Engineer: What does the starting design look like on its target? It is an 83-residue minibinder against UPF0234 protein M899_0590 from Bdellovibrionota.

The target sequence is: MPSFDLVSKLDMGEMKNVVNMAQKVIAGRYDFKGSDTTIEFKGEKQLEIRADDDYKIKAALDILRAQMAKRDIGMRSIEPGEIEPSGNQKLKQMLDLKAGIDKDMGKKINKIIKDSGIKVTSSYMDEKIRVQSKNIDDLQACFQMLRAHKEVTVDLQMENMKR

The starting binder is: SRPLSEEEFEVAREVLREELRRMAKEKGENEEYVEAVLAVFAYMLRQHSLDEVEDKRKPLGPILSKEEVEEIIRELREAVRNQ

Modelled complex:
Amino acid sequence: MPSFDLVSKLDMGEMKNVVNMAQKVIAGRYDFKGSDTTIEFKGEKQLEIRADDDYKIKAALDILRAQMAKRDIGMRSIEPGEIEPSGNQKLKQMLDLKAGIDKDMGKKINKIIKDSGIKVTSSYMDEKIRVQSKNIDDLQACFQMLRAHKEVTVDLQMENMKR
Amino acid sequence: SRPLSEEEFEVAREVLREELRRMAKEKGENEEYVEAVLAVFAYMLRQHSLDEVEDKRKPLGPILSKEEVEEIIRELREAVRNQ
């Protein structure tokens, strides 16, 4: 029976490359000149953007997302928090790095699949969801629907496509 | 009350892509989002007429509002009629 595994993986090596390239773009842009705008890892699960105003925070986030797209890292791999004061009249925005399908997200995805009316079956196991159908077109529609769904807050990949 | 012909579908697909790009900008989404929603909508259009997709939005319900689907279908009807 046709099937695939739905997973959420984030390559931290690629993410480091993304951050490095984003910093290069910021350093070369005239509108950031003298602003000391930075994007840095804070631990293993967050990035921090610091800048002197909210325009520069948003612009830095856009630059980061552009670099992510170039390396095929999905937009939902980061979740921005609120823009906050950071001292010294600077602002910061924490970005959560999102990977893995935990049990709560797995239950949500299974419900979304059921509510969609697409003729597939799904089951959660070990941070993956196995999706099965008689029809490969149904599998593709299901995967694309989940990628577009606003309640799915992690980036999704298809693995192990069979038949 | 029939699904689109292949010629009608290709016209509809291009109009649909442009409408989704406009919506994606408003939502802060990228081309990957546009292609994902397009794939689901196209899946529906290959199985149903334009009238049926509007009434049978179930696969689209998780990803587009009722109002968004209605707006898109209106644009697709006009594009197909003008062909």

Analyst: Every structure and outcome here is a computed prediction, not a laboratory measurement. The binder sits on the target mainly through its second and fourth helices. On helix 2, Tyr33, Ala36, Ala39, Val40 and Tyr43 lie along the target's helical stretch from Asp137 to Ala148, and Glu32 forms a salt bridge with target Arg147. On helix 4, Pro59, Pro62 and Ile63 cover a patch made of target Ser116, Ile118, Met145, Ala148 and His149. Binder Lys58 touches the target from the preceding loop.

Engineer: Binder Gln47, on helix 2, has no steady contact with the target. What happens to binding with Gln47→Lys?

Analyst: Binding is predicted to improve. Lys47 forms a salt bridge with target Asp138, so the gain probably comes from placing a positive charge on a long side chain within reach of that carboxylate. This variant becomes the baseline.

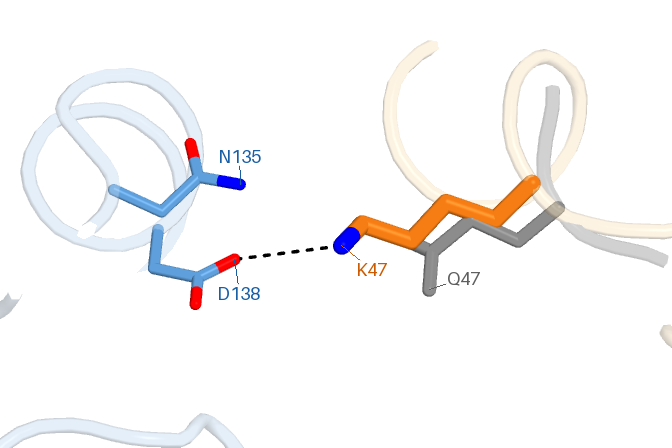
Binder Gln47→Lys beside target Asn135 and Asp138, with the old side chain gray, the new one orange and target residues blue. The close-ups each come from a single predicted structure, whose polar contacts are dashed; some don't hold up in repeat predictions, and the text doesn't count them.

Engineer: Binder Ile63, on helix 4, rests against target Met145 and Ala148. Does Ile63→Phe make this a better binder?

Analyst: No, it is predicted to be a far worse one, and the variant cannot be placed reliably on the target. Both side chains are hydrophobic, so the likely trouble is shape: a rigid aromatic ring needs more room than isoleucine. Ile63 stays.

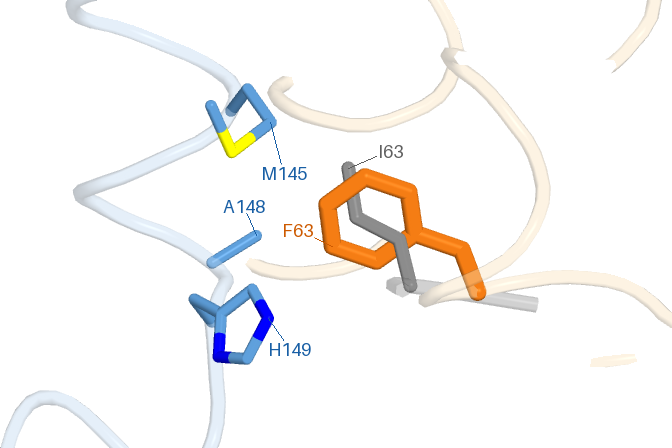
Binder Ile63→Phe with target Met145, Ala148 and His149.

Engineer: At the start of helix 4, binder Pro59 touches target Ser116 and Ile118. Is Pro59→Ala harmful or helpful to the complex?

Analyst: Very harmful, by the prediction, which finds no convincing bound arrangement. Proline's ring offers a compact nonpolar surface and restricts the backbone, and alanine may give up both advantages. The baseline keeps proline.

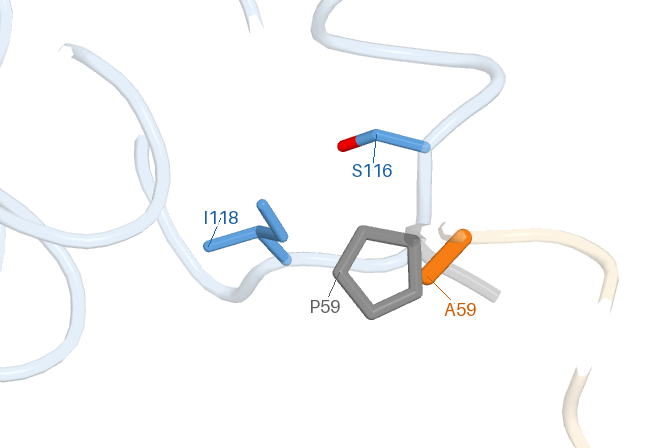
Binder Pro59→Ala with target Ser116 and Ile118.

Engineer: Binder Val40, on helix 2, lies against target Gln144 and Met145. What happens when the binder carries Val40→Met?

Analyst: Predicted binding deteriorates sharply, and the binder's position becomes uncertain. Valine is short and branched, whereas methionine reaches farther and may hold the two helices apart. Val40 remains.

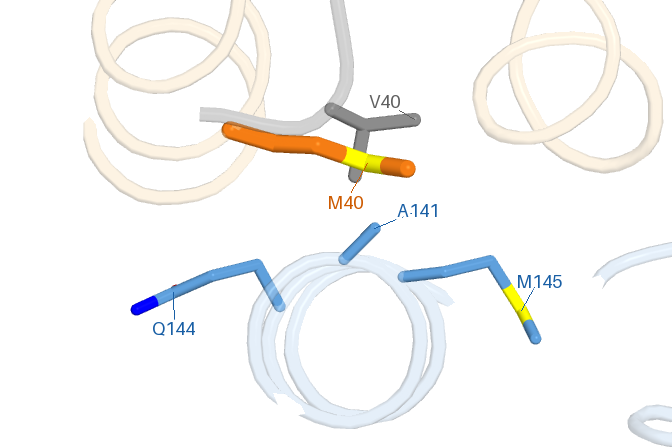
Binder Val40→Met near target Ala141, Gln144 and Met145.

Engineer: Binder Tyr43, on helix 2, contacts target Asp137, Asp138 and Ala141, with a hydrogen bond to Asp138. Does Tyr43→Arg make a better binder?

Analyst: No, a much worse one is predicted, without a dependable placement. A positive charge might seem suited to those aspartates, but flexible arginine probably cannot reproduce the packing of the aromatic ring. The baseline is unchanged.

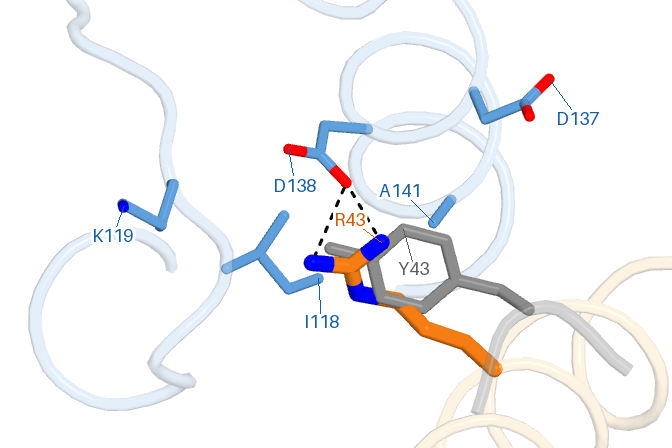
Binder Tyr43→Arg among target Ile118, Lys119, Asp137, Asp138 and Ala141.

Engineer: Is Tyr43→Asn, replacing that same hydrogen-bonded ring, harmful or helpful?

Analyst: It is expected to be severely harmful, and no clear interface emerges. Asparagine can form hydrogen bonds, but is probably too short to reach target Asp138 while also covering target Ala141. Tyrosine stays.

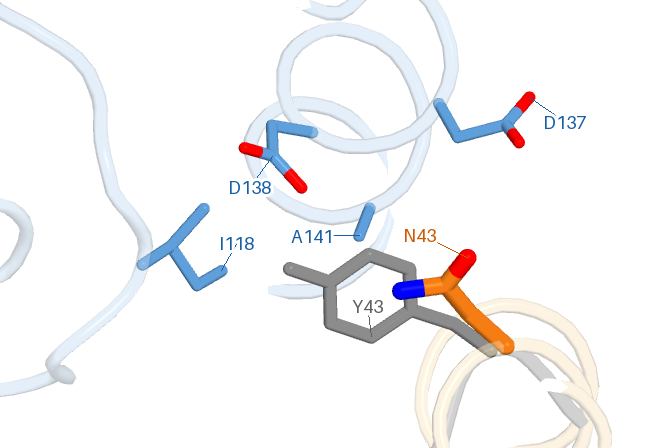
Binder Tyr43→Asn laid onto the baseline pose, with target Ile118, Asp137, Asp138 and Ala141.

Engineer: What happens to binding with Tyr43→Val, where the binder's ring lies over target Ala141 and the aspartates?

Analyst: Modelled binding falls steeply, leaving no trustworthy contacts to describe. Valine is nonpolar like the ring, but lacks its breadth and its hydroxyl, which may explain the loss. The replacement is dropped.

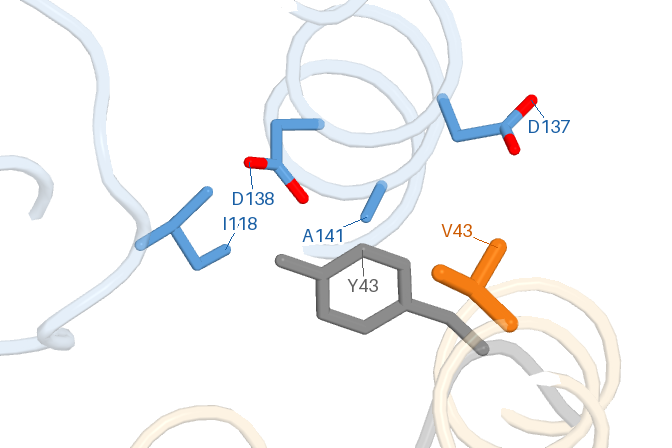
Binder Tyr43→Val with target Ile118, Asp137, Asp138 and Ala141.

Engineer: Does Tyr43→Asp, at that same contact with the target helix, improve the binder?

Analyst: No, it is predicted to be far worse, with the complex poorly defined. Repulsion from target Asp137 and Asp138 could contribute. However, positive, neutral polar and small nonpolar replacements also fare badly, so losing tyrosine's own fit is the simpler shared explanation. Tyr43 is retained.

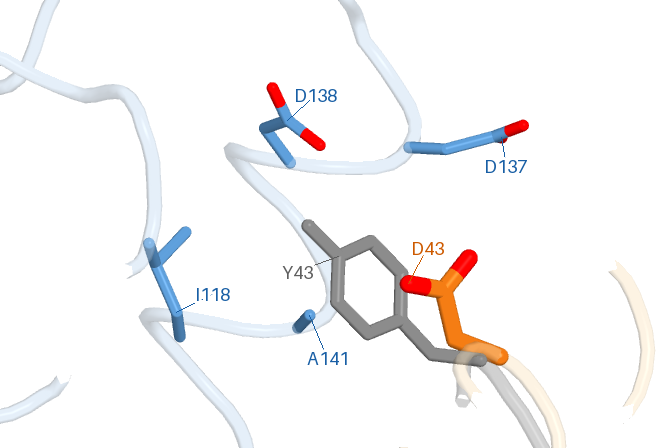
Binder Tyr43→Asp laid onto the baseline pose, near target Ile118, Asp137, Asp138 and Ala141.

Engineer: Binder Lys47 makes the salt bridge from helix 2 to target Asp138. Is Lys47→Gly harmful or helpful?

Analyst: Strongly harmful in the prediction, and the binder has no settled position. Glycine removes the charge pair. Since the starting glutamine allows a modelled complex without that pair, glycine's tendency to loosen helices may add to the damage. Lys47 carries forward.

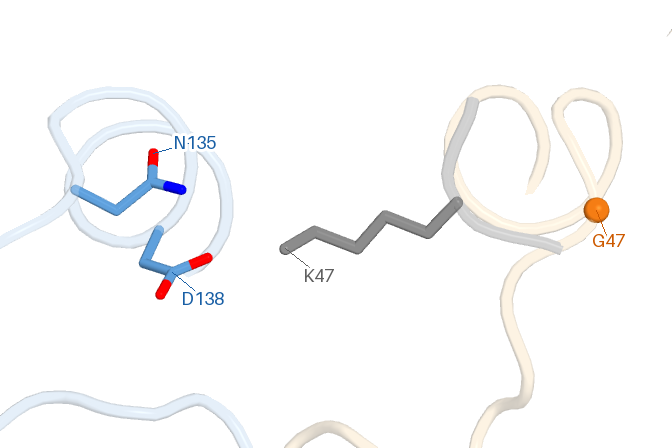
Binder Lys47→Gly laid onto the baseline pose, beside target Asn135 and Asp138.

Engineer: Back at binder Pro59, against target Ser116 and Ile118, what does Pro59→Val do to binding?

Analyst: Binding is expected to deteriorate, though less severely than with alanine. The placement is again unreliable. Valine's extra nonpolar bulk may replace some of the ring's surface, but neither replacement has proline's shape or backbone constraint. Pro59 stays.

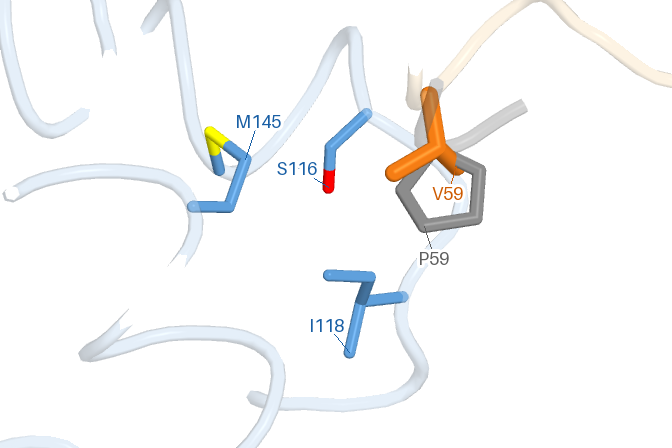
Binder Pro59→Val with target Ser116, Ile118 and Met145.

Engineer: Binder Ala36, on helix 2, sits against target Gln144. Does Ala36→Thr make a better binder?

Analyst: No, the computed result is far worse, with no credible docked arrangement. Threonine branches right beside the backbone, so it may crowd a spot where the helices approach closely. It also favors helices less than alanine does. The baseline keeps Ala36.

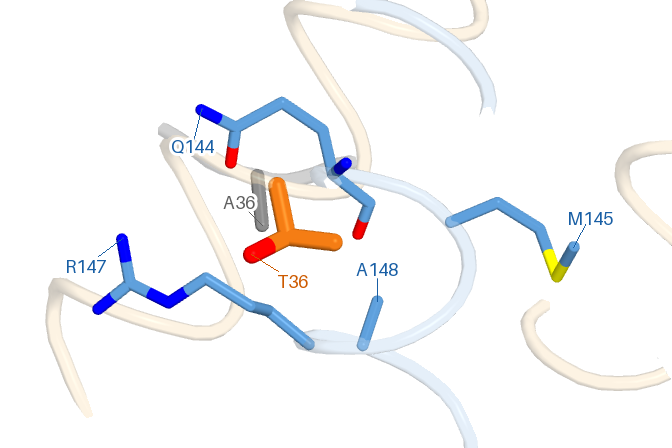
Binder Ala36→Thr laid onto the baseline pose, with target Gln144, Met145, Arg147 and Ala148.

Engineer: Binder Tyr33, on helix 2, covers target Ala148. Is Tyr33→Met harmful or helpful?

Analyst: Harmful, by a large predicted margin, and how the proteins would meet is unclear. A flat ring probably covers the target's small methyl group better than a narrow, flexible methionine can. Tyr33 remains.

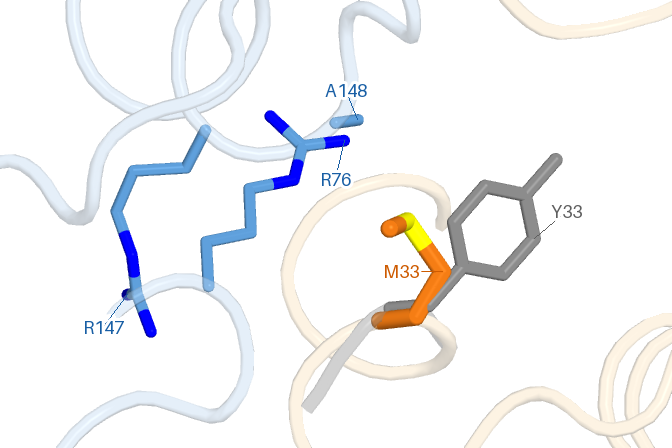
Binder Tyr33→Met near target Arg76, Arg147 and Ala148.

Engineer: Binder Lys58, in the loop before helix 4, leans on target Ser116. What happens to binding with Lys58→Ala?

Analyst: Predicted binding improves. Ala58 only grazes target Ser116, so the contacts do not explain the gain. One possibility is that confining a long, charged side chain costs more than its contact returns. Ala58 joins Lys47 in the baseline.

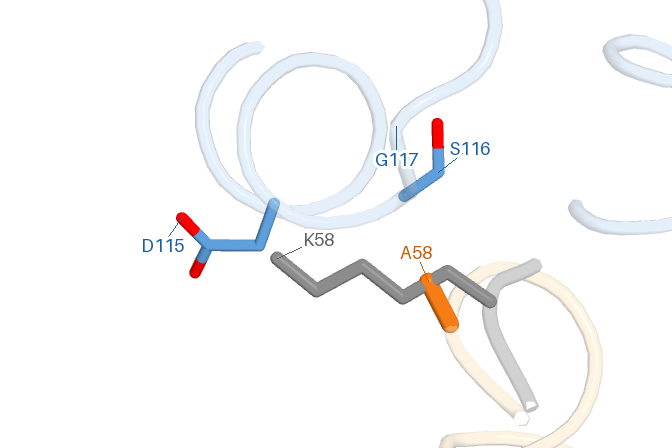
Binder Lys58→Ala beside target Asp115, Ser116 and Gly117.

Engineer: In this baseline, binder Ile63 on helix 4 contacts target Ala148 and His149. Does Ile63→Arg make a better binder?

Analyst: No, a far worse one is expected, and its position on the target is unresolved. Arginine would bring a long, charged side chain into a largely nonpolar contact. Together with the phenylalanine result, this suggests that the site needs a hydrophobic group of moderate size. Isoleucine stays.

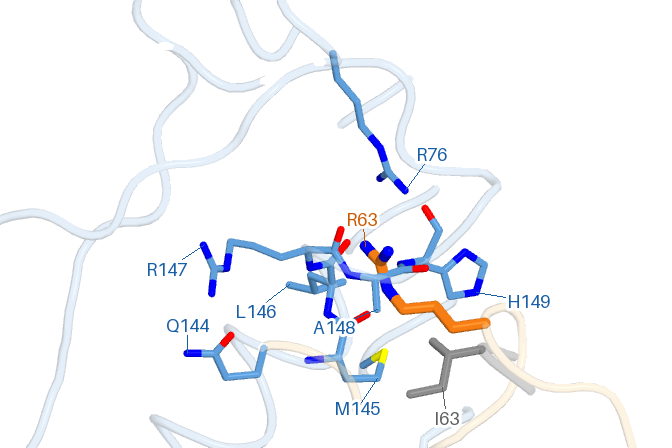
Binder Ile63→Arg laid onto the baseline pose, with target residues including Arg76, Met145, Ala148 and His149.

Engineer: Binder Pro62, on helix 4, now only brushes target His149. Is Pro62→Ala harmful or helpful?

Analyst: Helpful, according to the prediction. Ala62 nestles against target Met145 and makes a backbone hydrogen bond to target His149. Proline makes those contacts too in the starting design, so alanine is restoring them. It may let the helix settle more comfortably, since proline usually suits the very start of a helix better than positions farther in. Ala62 enters the baseline.

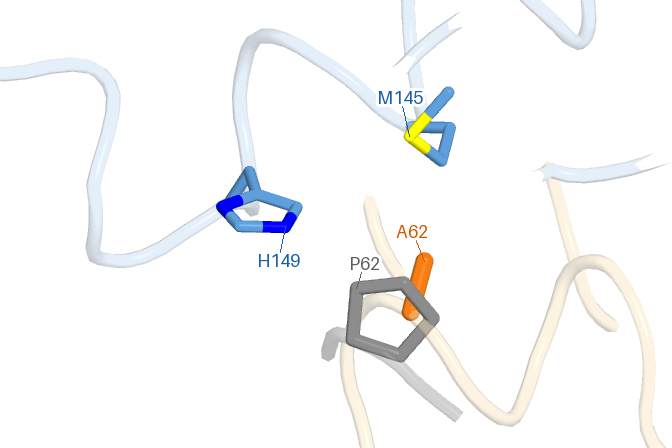
Binder Pro62→Ala with target Met145 and His149.

Engineer: Binder Glu10, on helix 1, makes no lasting contact with the target. What happens with Glu10→Arg?

Analyst: Binding is predicted to stay about level. Arg10 also finds no steady partner on the target, so the charge reversal is probably too far from the interface to matter. The baseline keeps Glu10.

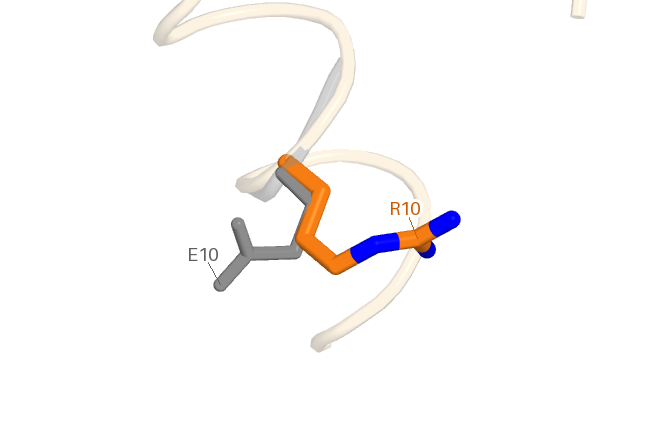
Binder Glu10→Arg, with no target residue close enough to be drawn.

Engineer: Which variant is best overall?

Analyst: The one combining Gln47→Lys, Lys58→Ala and Pro62→Ala. It is predicted to bind far better than the starting design, and its interface is modelled with confidence.

Its sequence is: SRPLSEEEFEVAREVLREELRRMAKEKGENEEYVEAVLAVFAYMLRKHSLDEVEDKRAPLGAILSKEEVEEIIRELREAVRNQ

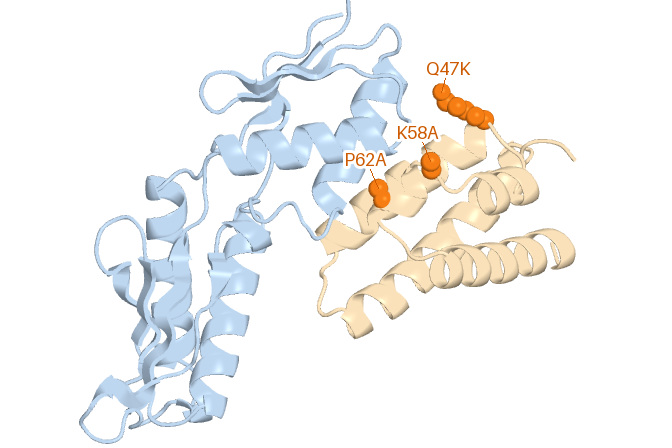
The whole final complex, with the target pale blue, the binder pale orange and side chains that differ from the start as orange spheres.

Engineer: What does this target want from a binder?

Analyst: The predictions favor a close fit along the target helix from Asp137 to Ala148, with a charge pair near each end. Binder Lys47 pairs with target Asp138, and binder Glu32 with target Arg147. Between them, the favored binder residues are Tyr43, packing by the aspartates and hydrogen bonding to target Asp138, and Tyr33, laying its ring over target Ala148. Small side chains suit the middle, where binder Ala36, Ala39 and Val40 meet target Gln144. Binder Asn30 also touches target Met75, though no variant tests the contribution of binder Asn30, Glu32 or Ala39.

On binder helix 4, the predictions favor compact nonpolar residues: Pro59 against target Ser116 and Ile118, Ala62 against target Met145 with its backbone bonded to target His149, and Ile63 across target Met145, Ala148 and His149. In the preceding loop, alanine is preferred to lysine at position 58.

They argue against adding bulk at binder positions 36, 40 and 63, removing the rings at 33, 43 and 59, or putting glycine at 47. A complementary charge appears to help where it adds to the existing packing, as at 47, but not where it replaces a well-fitted side chain, as at 43.